Side-chain changes in a minibinder against phosphoribosylglycinamide formyltransferase

The starting design was a helical minibinder of 93 residues that had no well-defined placement on its target, phosphoribosylglycinamide formyltransferase. All structures and changes in binding described here were predicted, not measured.

Target sequence: MKKIVILASGNGTNAQAIIDRYNSSNEVQISLILSNKPQAYVLERARLAGIPAMSFNRYAFAKAGQIQSILNQEQPDLIVLAGFLWKIPSFLIEDHPNKIINIHPALLPQYGGKGMYGMNVHRSVIENKEQKSGITIHYVNENYDEGAIIKQATCQIDQNDTAEDLASKIHQLEHEYYPTVIAELLK

Starting binder: MADEISPFEIETHKRLLKAARERKDRKQSVESQVAVLLSRLGNLPGITPEDVERFKKDPDSEDFEEERKILKRYLGVSDSYIEEVFEEYKRLQ

Predicted structure:
Amino acid sequence: MKKIVILASGNGTNAQAIIDRYNSSNEVQISLILSNKPQAYVLERARLAGIPAMSFNRYAFAKAGQIQSILNQEQPDLIVLAGFLWKIPSFLIEDHPNKIINIHPALLPQYGGKGMYGMNVHRSVIENKEQKSGITIHYVNENYDEGAIIKQATCQIDQNDTAEDLASKIHQLEHEYYPTVIAELLK
Amino acid sequence: MADEISPFEIETHKRLLKAARERKDRKQSVESQVAVLLSRLGNLPGITPEDVERFKKDPDSEDFEEERKILKRYLGVSDSYIEEVFEEYKRLQ
């Protein structure tokens, strides 16, 4: 049985897509969902799915803190960032080499880096009049959005698309590809 | 007033503690049990990282009487369990 742990900060729609794919699997277990926001809806999604979940604060996330210890206890085959907004500190990357993955709503290296999350990405893409956008699934290293690329998927931007229209297209790619890539990595 | 974590988060801590106690490697089991206990302690209102370190060194301190009561009620553990697991944790360091 392969184990994954999900980290998320918000509504958790990517986490839900992963739950929908794996919650009845006998090959992959979502063993724990962790959120840095005690009010994040992803915790309710975990409860409804019967997946162990907890919130944590900044002190618990620090080096020698409780989250480092809990992740070492869990021994996950993958740590999946699904809308998790805090930078992953180097000690967690060192503890879990090649096991931390993220999904970014743009075609990296474009539209990455500080402040490029959520709708900020889509607004910038539309403002720059790009003809396509997409998602990037990548390994996490200590530099923002600079880990090795695992998969990219593209979508076309129609002439009259708003940032909200683009966001909808990107969500569809995320929900299709992230669970699929996780399956491929866990083979 | 304490920020109450949900009953579901309480159940998560209980499941993690049970799994930690069942680990076959004794050092890993003890370290995991301590991590679960300290994860709950560290989220209590007013508890600082320094308080967590003090608790690790002296879980019997009168300074933490109320915190021990919370851990005991929440996780279904005894004073003797807390004393024994932290003594073994220190020995294994």
């Amino acid at each position: 049985m392969k184990k994954i742990v999900i980290l998320a900060s918000g509504n958790g729609t990517n986490a839900q897509a992963i739950i929908d794919r794996y919650n009845s699997s006998n090959e992959v277990q979502i063993s724990l969902i962790l959120s840095n926001k005690p009010q994040a809806y992803v915790l309710e999604r975990a409860r409804l799915a019967g997946i162990p979940a907890m919130s944590f604060n900044r002190y618990a996330f620090a080096k020698a803190g409780q989250i480092q210890s809990i992740l070492n206890q869990e021994q996950p085959d993958l740590i999946v960032l699904a809308g998790f907004l805090w930078k992953i500190p180097s000690f967690l990357i060192e503890d879990h080499p090649n096991k931390i993955i993220n999904i970014h709503p743009a075609l990296l290296p474009q539209y990455g880096g500080k402040g490029m999350y959520g709708m900020n990405v889509h607004r910038s893409v539309i403002e720059n009049k790009e003809q396509k956008s997409g998602i990037t699934i990548h390994y996490v290293n200590e530099n923002y959005d600079e880990g090795a690329i695992i998969k990219q998927a593209t979508c076309q931007i129609d002439q009259n698309d708003t940032a909200e229209d683009l966001a909808s297209k990107i969500h569809q790619l995320e929900h299709e590809y992230y669970p699929t890539v996780i399956a491929e990595l866990l083979k | 007033m304490a920020d109450e974590i949900s009953p579901f988060e309480i159940e998560t801590h209980k499941r993690l503690l049970k799994a930690a106690r069942e680990r076959k490697d004794r050092k890993q089991s003890v370290e995991s049990q301590v991590a679960v206990l300290l994860s709950r302690l560290g989220n209590l209102p007013g508890i600082t990282p320094e308080d967590v370190e003090r608790f690790k060194k002296d879980p019997d301190s009168e300074d933490f009487e109320e915190e021990r009561k919370i851990l005991k009620r929440y996780l279904g553990v005894s004073d003797s369990y807390i004393e024994e697991v932290f003594e073994e944790y220190k020995r294994l360091q």

Each variant was made from the best design so far, called the incumbent, and compared with it. Mutations were always in the binder.

The first variant combined Ser32Thr and Asn43Arg in helix 2, where neither original residue had reliable contacts. Predicted affinity rose sharply, and this became the incumbent. The binder now had a defined position, with Thr32 against target Gln73 and Arg43 against target Pro38. Because the mutations came together, neither could be credited alone.

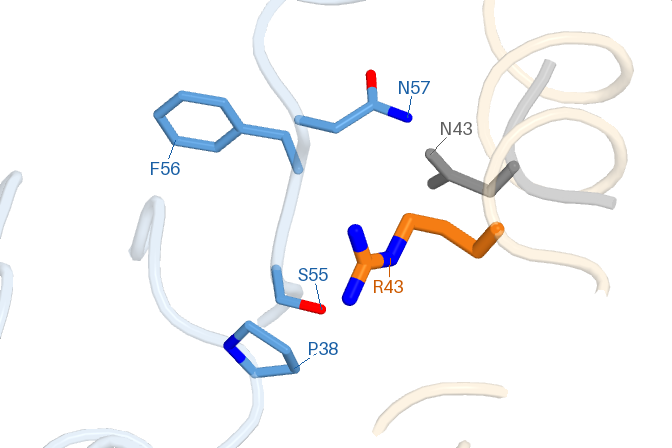
Asn43Arg near target Pro38 and Ser55, with the old side chain gray, the new one orange and target residues blue. Each close-up shows one of several predicted models, with close polar atoms joined by dashes; the text goes by what most predictions agree on, which may be fewer bonds.

Arg23Val changed a loop residue that lay against target Gln73. Predicted binding was far weaker, and Arg23 stayed. The variant could no longer be placed reliably, perhaps because a short, branched valine could not replace arginine's reach toward that polar surface.

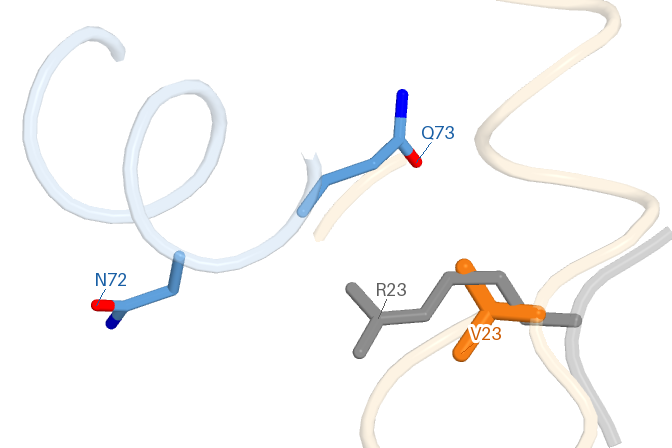
Arg23Val, laid onto the earlier design's pose, beside target Asn72 and Gln73.

In helix 1, His13Leu replaced a histidine resting on target Met54. The mutation was predicted to stabilize the complex greatly and was carried forward. Leu13 met the same methionine, whose nonpolar side chain probably suited leucine better than a polar ring. Binder Arg43 also gained a hydrogen bond to the backbone of target Ser55.

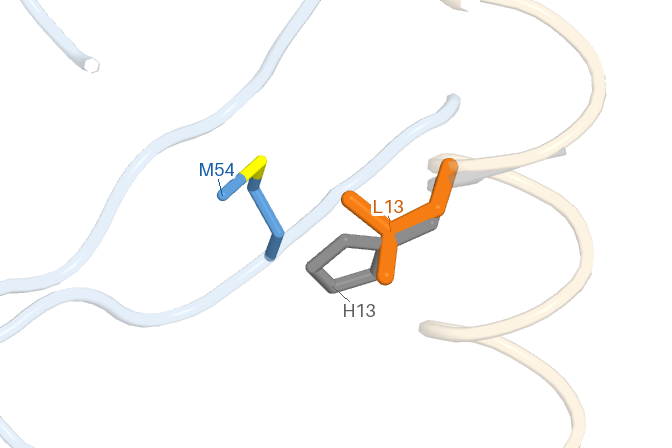
His13Leu beside target Met54.

Leu16His altered a helix 1 residue that touched target Ile70 and hydrogen-bonded through its backbone to target Gln73. Predicted affinity fell steeply, so leucine remained. His16 kept that bond, reached target Leu32 and bonded to target Glu74, but left Ile70; binder Arg43 also lost its new bond. The added polar contact apparently could not repay the lost hydrophobic fit.

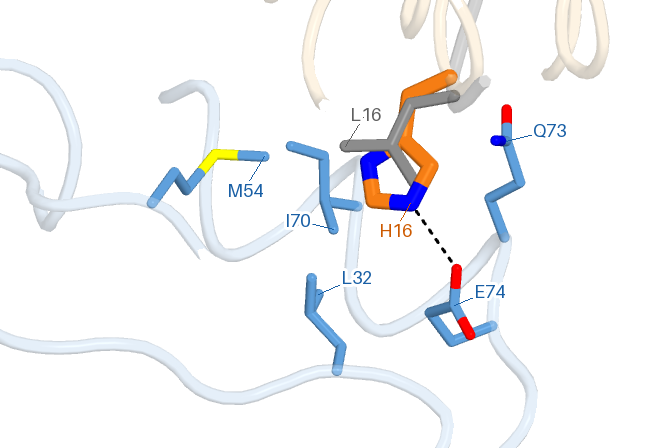
Leu16His among target Leu32, Ile70, Gln73 and Glu74.

Thr32Ala trimmed the helix 2 side chain lying against target Gln73. Predicted binding was essentially unchanged, and the incumbent kept threonine. Alanine still touched Gln73, although the backbone of binder Ala20 lost its hydrogen bond to that residue. Threonine's hydroxyl therefore seemed dispensable.

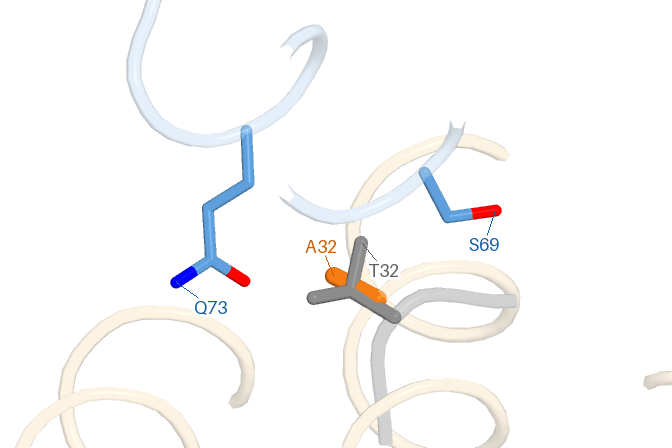
Thr32Ala near target Ser69 and Gln73.

Phe8His exchanged a helix 1 ring that spread across target Ala46, Arg47, Gly50, Ile51 and Pro52. Predicted binding improved, giving a new incumbent. His8 stayed against Arg47 and hydrogen-bonded to the backbone of Ile51. That bond, impossible for a phenyl ring, likely outweighed the reduced packing and the lost links from binder Thr12 to target Met54 and from binder Arg43 to the target Ser55 backbone.

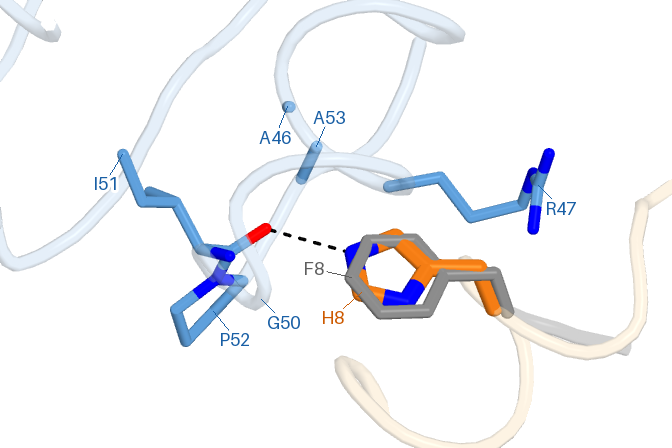
Phe8His beside target Ala46, Arg47, Ile51 and Pro52.

Leu16Phe put an aromatic ring in place of the leucine contacting target Ile70 and Gln73. It was predicted to destabilize the complex severely and was dropped. Phe16 touched target Leu32, Met54, Ile70 and Glu74, and binder Thr12 regained Met54, but the binder backbone at positions 16 and 20 lost its bonds to Gln73. As with histidine, a ring probably fitted this site poorly despite touching more of it.

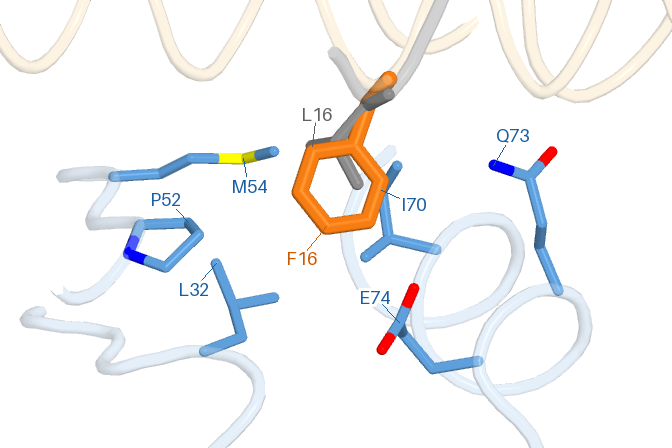
Leu16Phe among target Leu32, Met54, Ile70 and Glu74.

Ala2Ser changed a residue in the N-terminal loop with no persistent target contact. Predicted affinity held about level, and alanine stayed. Serine found no partner either, which likely explained the indifference.

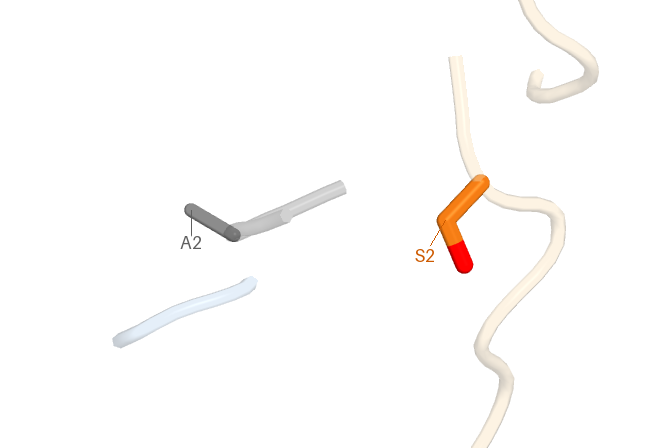
Ala2Ser, with the old binder laid onto the new pose and no target residue close enough to draw.

Arg43Ile replaced the helix 2 arginine, then hydrogen-bonded to target Ser55. Predicted binding was reduced, and the incumbent stood. Isoleucine only grazed target Asn57. Its side chain cannot form hydrogen bonds, which plausibly accounted for the loss.

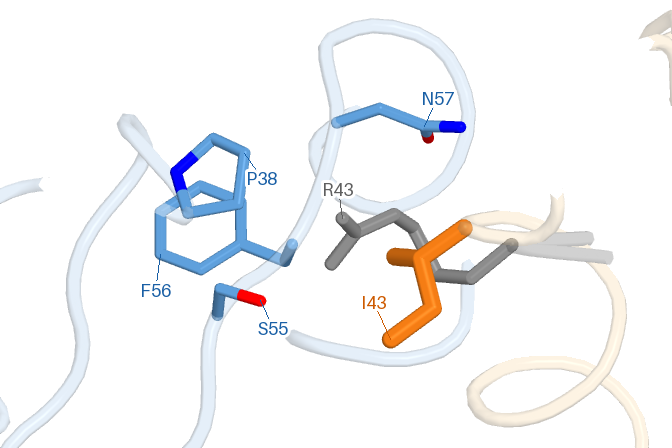
Arg43Ile near target Ser55 and Asn57.

His8Arg lengthened the side chain that touched target Arg47 and bonded to the target Ile51 backbone. A large fall in predicted affinity left histidine in place. Arg8 lay against target Arg47 and Gly50 without the backbone bond. Losing that bond while bringing like charges together probably did the damage.

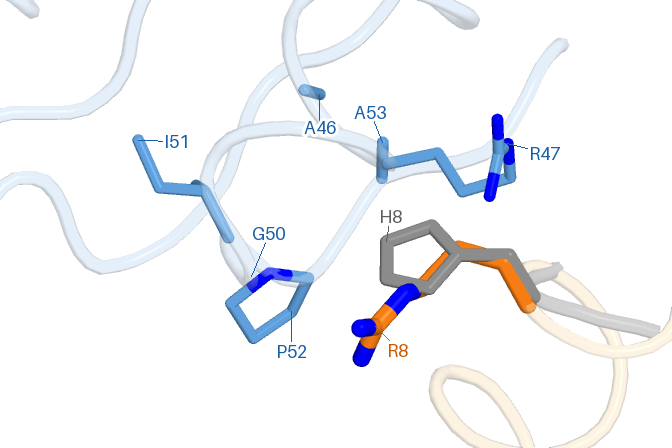
His8Arg beside target Arg47, Gly50 and Ile51.

In helix 3, Glu53Asn shortened a residue that both leaned on target Tyr59 and hydrogen-bonded to it. Predicted binding was weaker, so glutamate was retained. Asn53 made no lasting contact, and binder Val52 also lost the tyrosine. Glutamate's longer reach and strongly accepting carboxylate seemed to help hold this helix against the target.

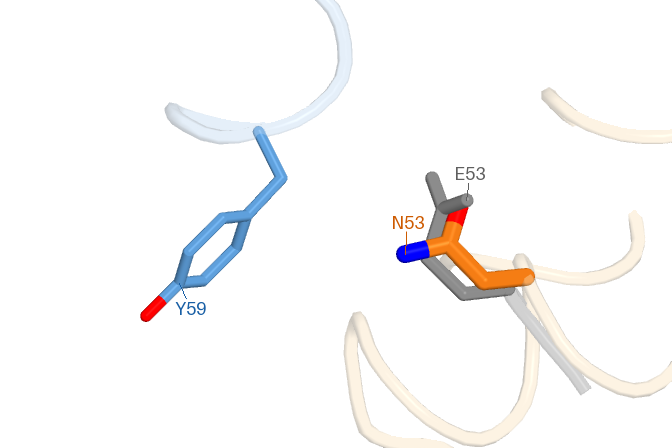
Glu53Asn beside target Tyr59.

Thr12Asn changed a helix 1 residue that sat against target Pro52 and Ala53 and hydrogen-bonded to the latter's backbone. Predicted binding was greatly reduced, and the variant was set aside. No dependable placement remained to inspect, but threonine's compact pairing of a hydroxyl and a methyl group may have been hard to replace.

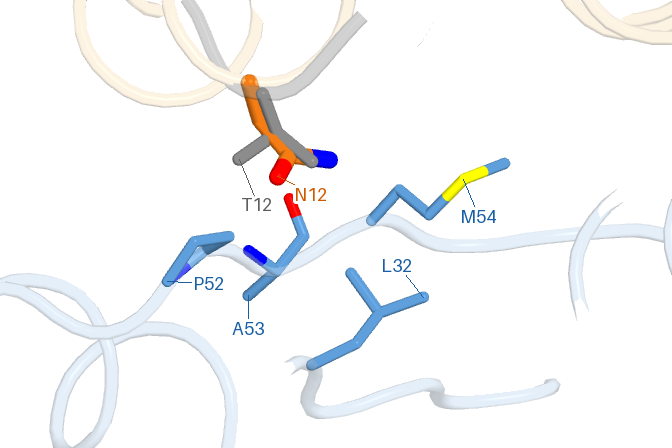
Thr12Asn, laid onto the earlier design's pose, near target Pro52, Ala53 and Met54.

Ser39Val replaced a small polar residue in helix 2 that touched target Gln66. Predicted affinity rose, and the variant became the incumbent. Val39 kept that contact, while binder Thr12 and Leu16 gained packing with target Met54, and binder Val36 with target Ile70. A little more nonpolar bulk apparently helped both helices settle.

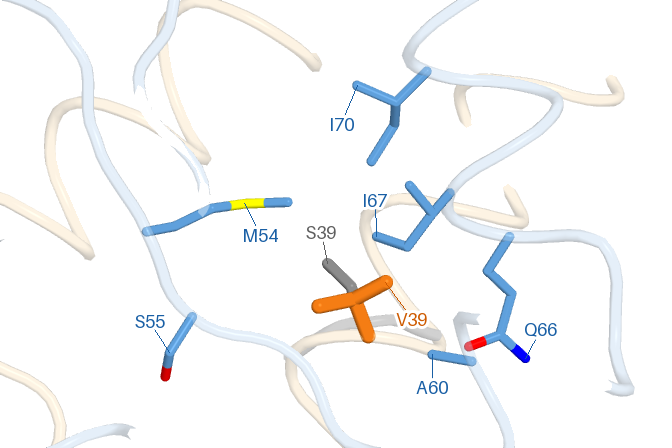
Ser39Val among target Met54, Gln66 and Ile70.

His8Asn substituted an amide for the ring contacting target Arg47 and the target Ile51 backbone. There was no appreciable change in predicted binding, and histidine stayed. Asn8 reproduced both the packing and the hydrogen bond, suggesting that the bond mattered more than the ring.

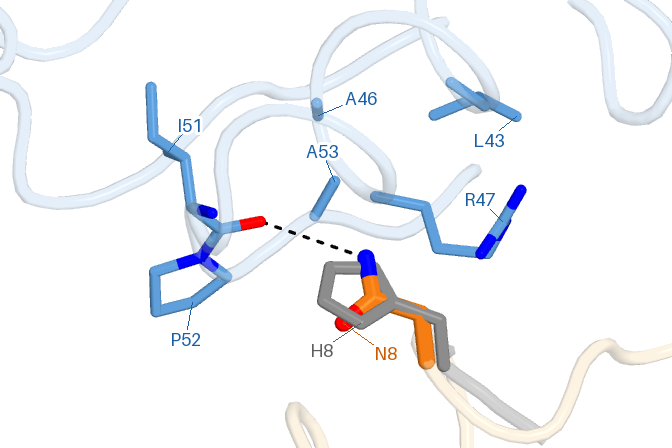
His8Asn beside target Arg47 and Ile51.

Glu4Thr and Val39Phe came together, altering a loop glutamate hydrogen-bonded to target Gln39 and the valine against target Gln66. The pair was predicted to destabilize the complex strongly, and neither was kept. Thr4 had no stable partner, and Phe39 merely brushed Gln66. New contacts included binder backbone bonds to target Gln66 and Asn57, but binder Val36 left target Ile70, packing on target Ser55 loosened, and binder Glu53 lost its bond to target Tyr59. The bulky ring may have shifted the binder, though its effect could not be separated from the loop mutation.

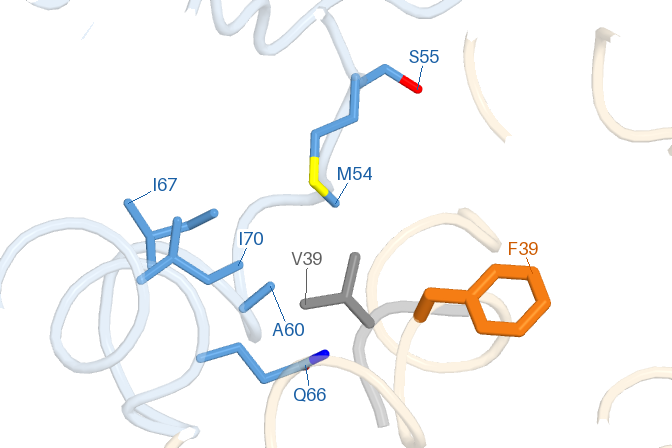
Val39Phe among target Ser55, Gln66 and Ile70.

Val52Met lengthened a helix 3 side chain resting on target Tyr59. Predicted binding was about as strong as before, so valine remained. Methionine also lay on the tyrosine, while some packing elsewhere on target Met54, Ser55 and Ile70 disappeared. The contacts did not explain why those losses cost so little.

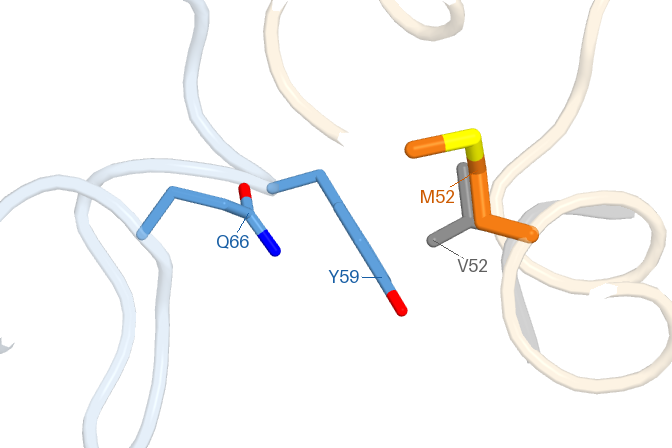
Val52Met near target Tyr59 and Gln66.

Arg43Asn restored the starting residue where arginine touched and hydrogen-bonded to target Ser55. Predicted affinity scarcely moved, and the incumbent kept arginine. Asn43 bonded to both the backbone and side chain of Ser55; binder Val39 gained target Phe56, and binder Leu16 lost target Met54. Hydrogen bonding thus seemed more important here than charge. This hinted that Ser32Thr drove the first variant's gain, although the surrounding design had since changed.

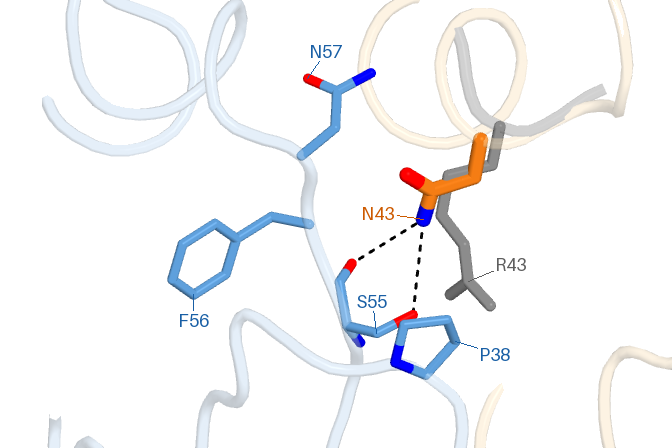
Arg43Asn near target Ser55, Phe56 and Asn57.

Ala35Leu enlarged a helix 2 residue sitting against target Gln66. Predicted binding was much weaker, and alanine stayed. Leu35 touched target Gln66 and Ser69, and binder Thr32 gained a bond to Ser69. Farther along the helix, however, binder Leu38, Gly42 and Arg43 lost contacts with target Gln66, Asn57 and Ser55, respectively. The larger side chain probably wedged the helix away.

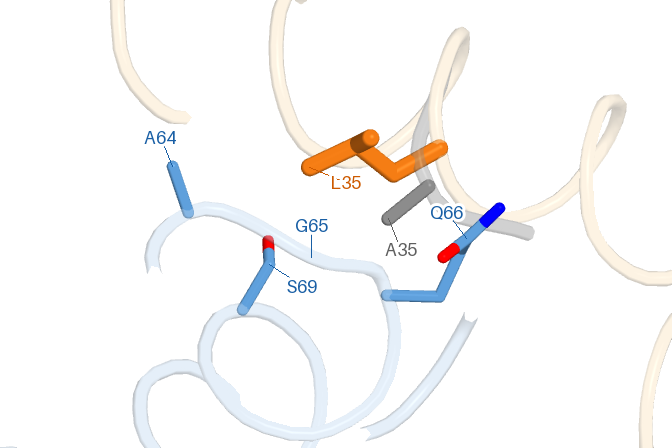
Ala35Leu beside target Gly65, Gln66 and Ser69.

The best design overall carried Phe8His, His13Leu, Ser32Thr, Ser39Val and Asn43Arg. Its predicted binding was far stronger than that of the start, and its interface was modelled with confidence.

Final binder: MADEISPHEIETLKRLLKAARERKDRKQSVETQVAVLLVRLGRLPGITPEDVERFKKDPDSEDFEEERKILKRYLGVSDSYIEEVFEEYKRLQ

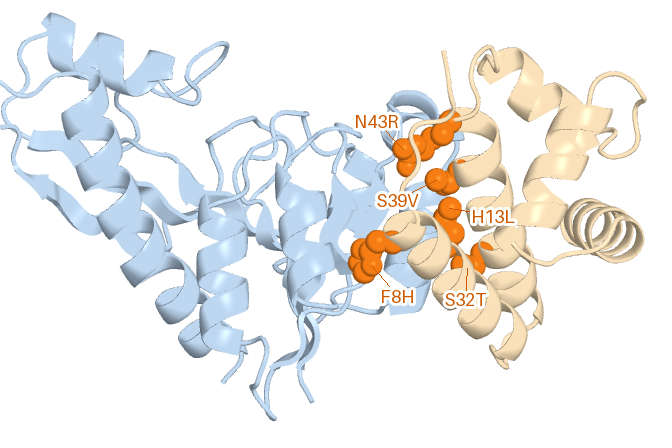
The final complex, with the target pale blue, the binder pale orange and side chains that differ from the start as orange spheres.

On binder helix 1, the predictions favored leucines at positions 13 and 16 over the hydrophobic patch of target Met54 and Ile70. Beside them, they favored side chains that bond to the target's backbone: histidine or asparagine at 8, and threonine at 12. Binder Glu9 also bonded to target Ser55 but was never varied.

On helix 2, they favored threonine or alanine at 32, alanine at 35 and valine at 39, compact residues facing target Gln73 and Gln66, with arginine or asparagine at 43 to bond to target Ser55. They also favored keeping binder Arg23 in its loop and binder Glu53 against target Tyr59. The changes to avoid were rings at 16, arginine at 8, extra bulk at 35 and possibly 39, and replacements that gave up the hydrogen bonds at 12, 43 or 53.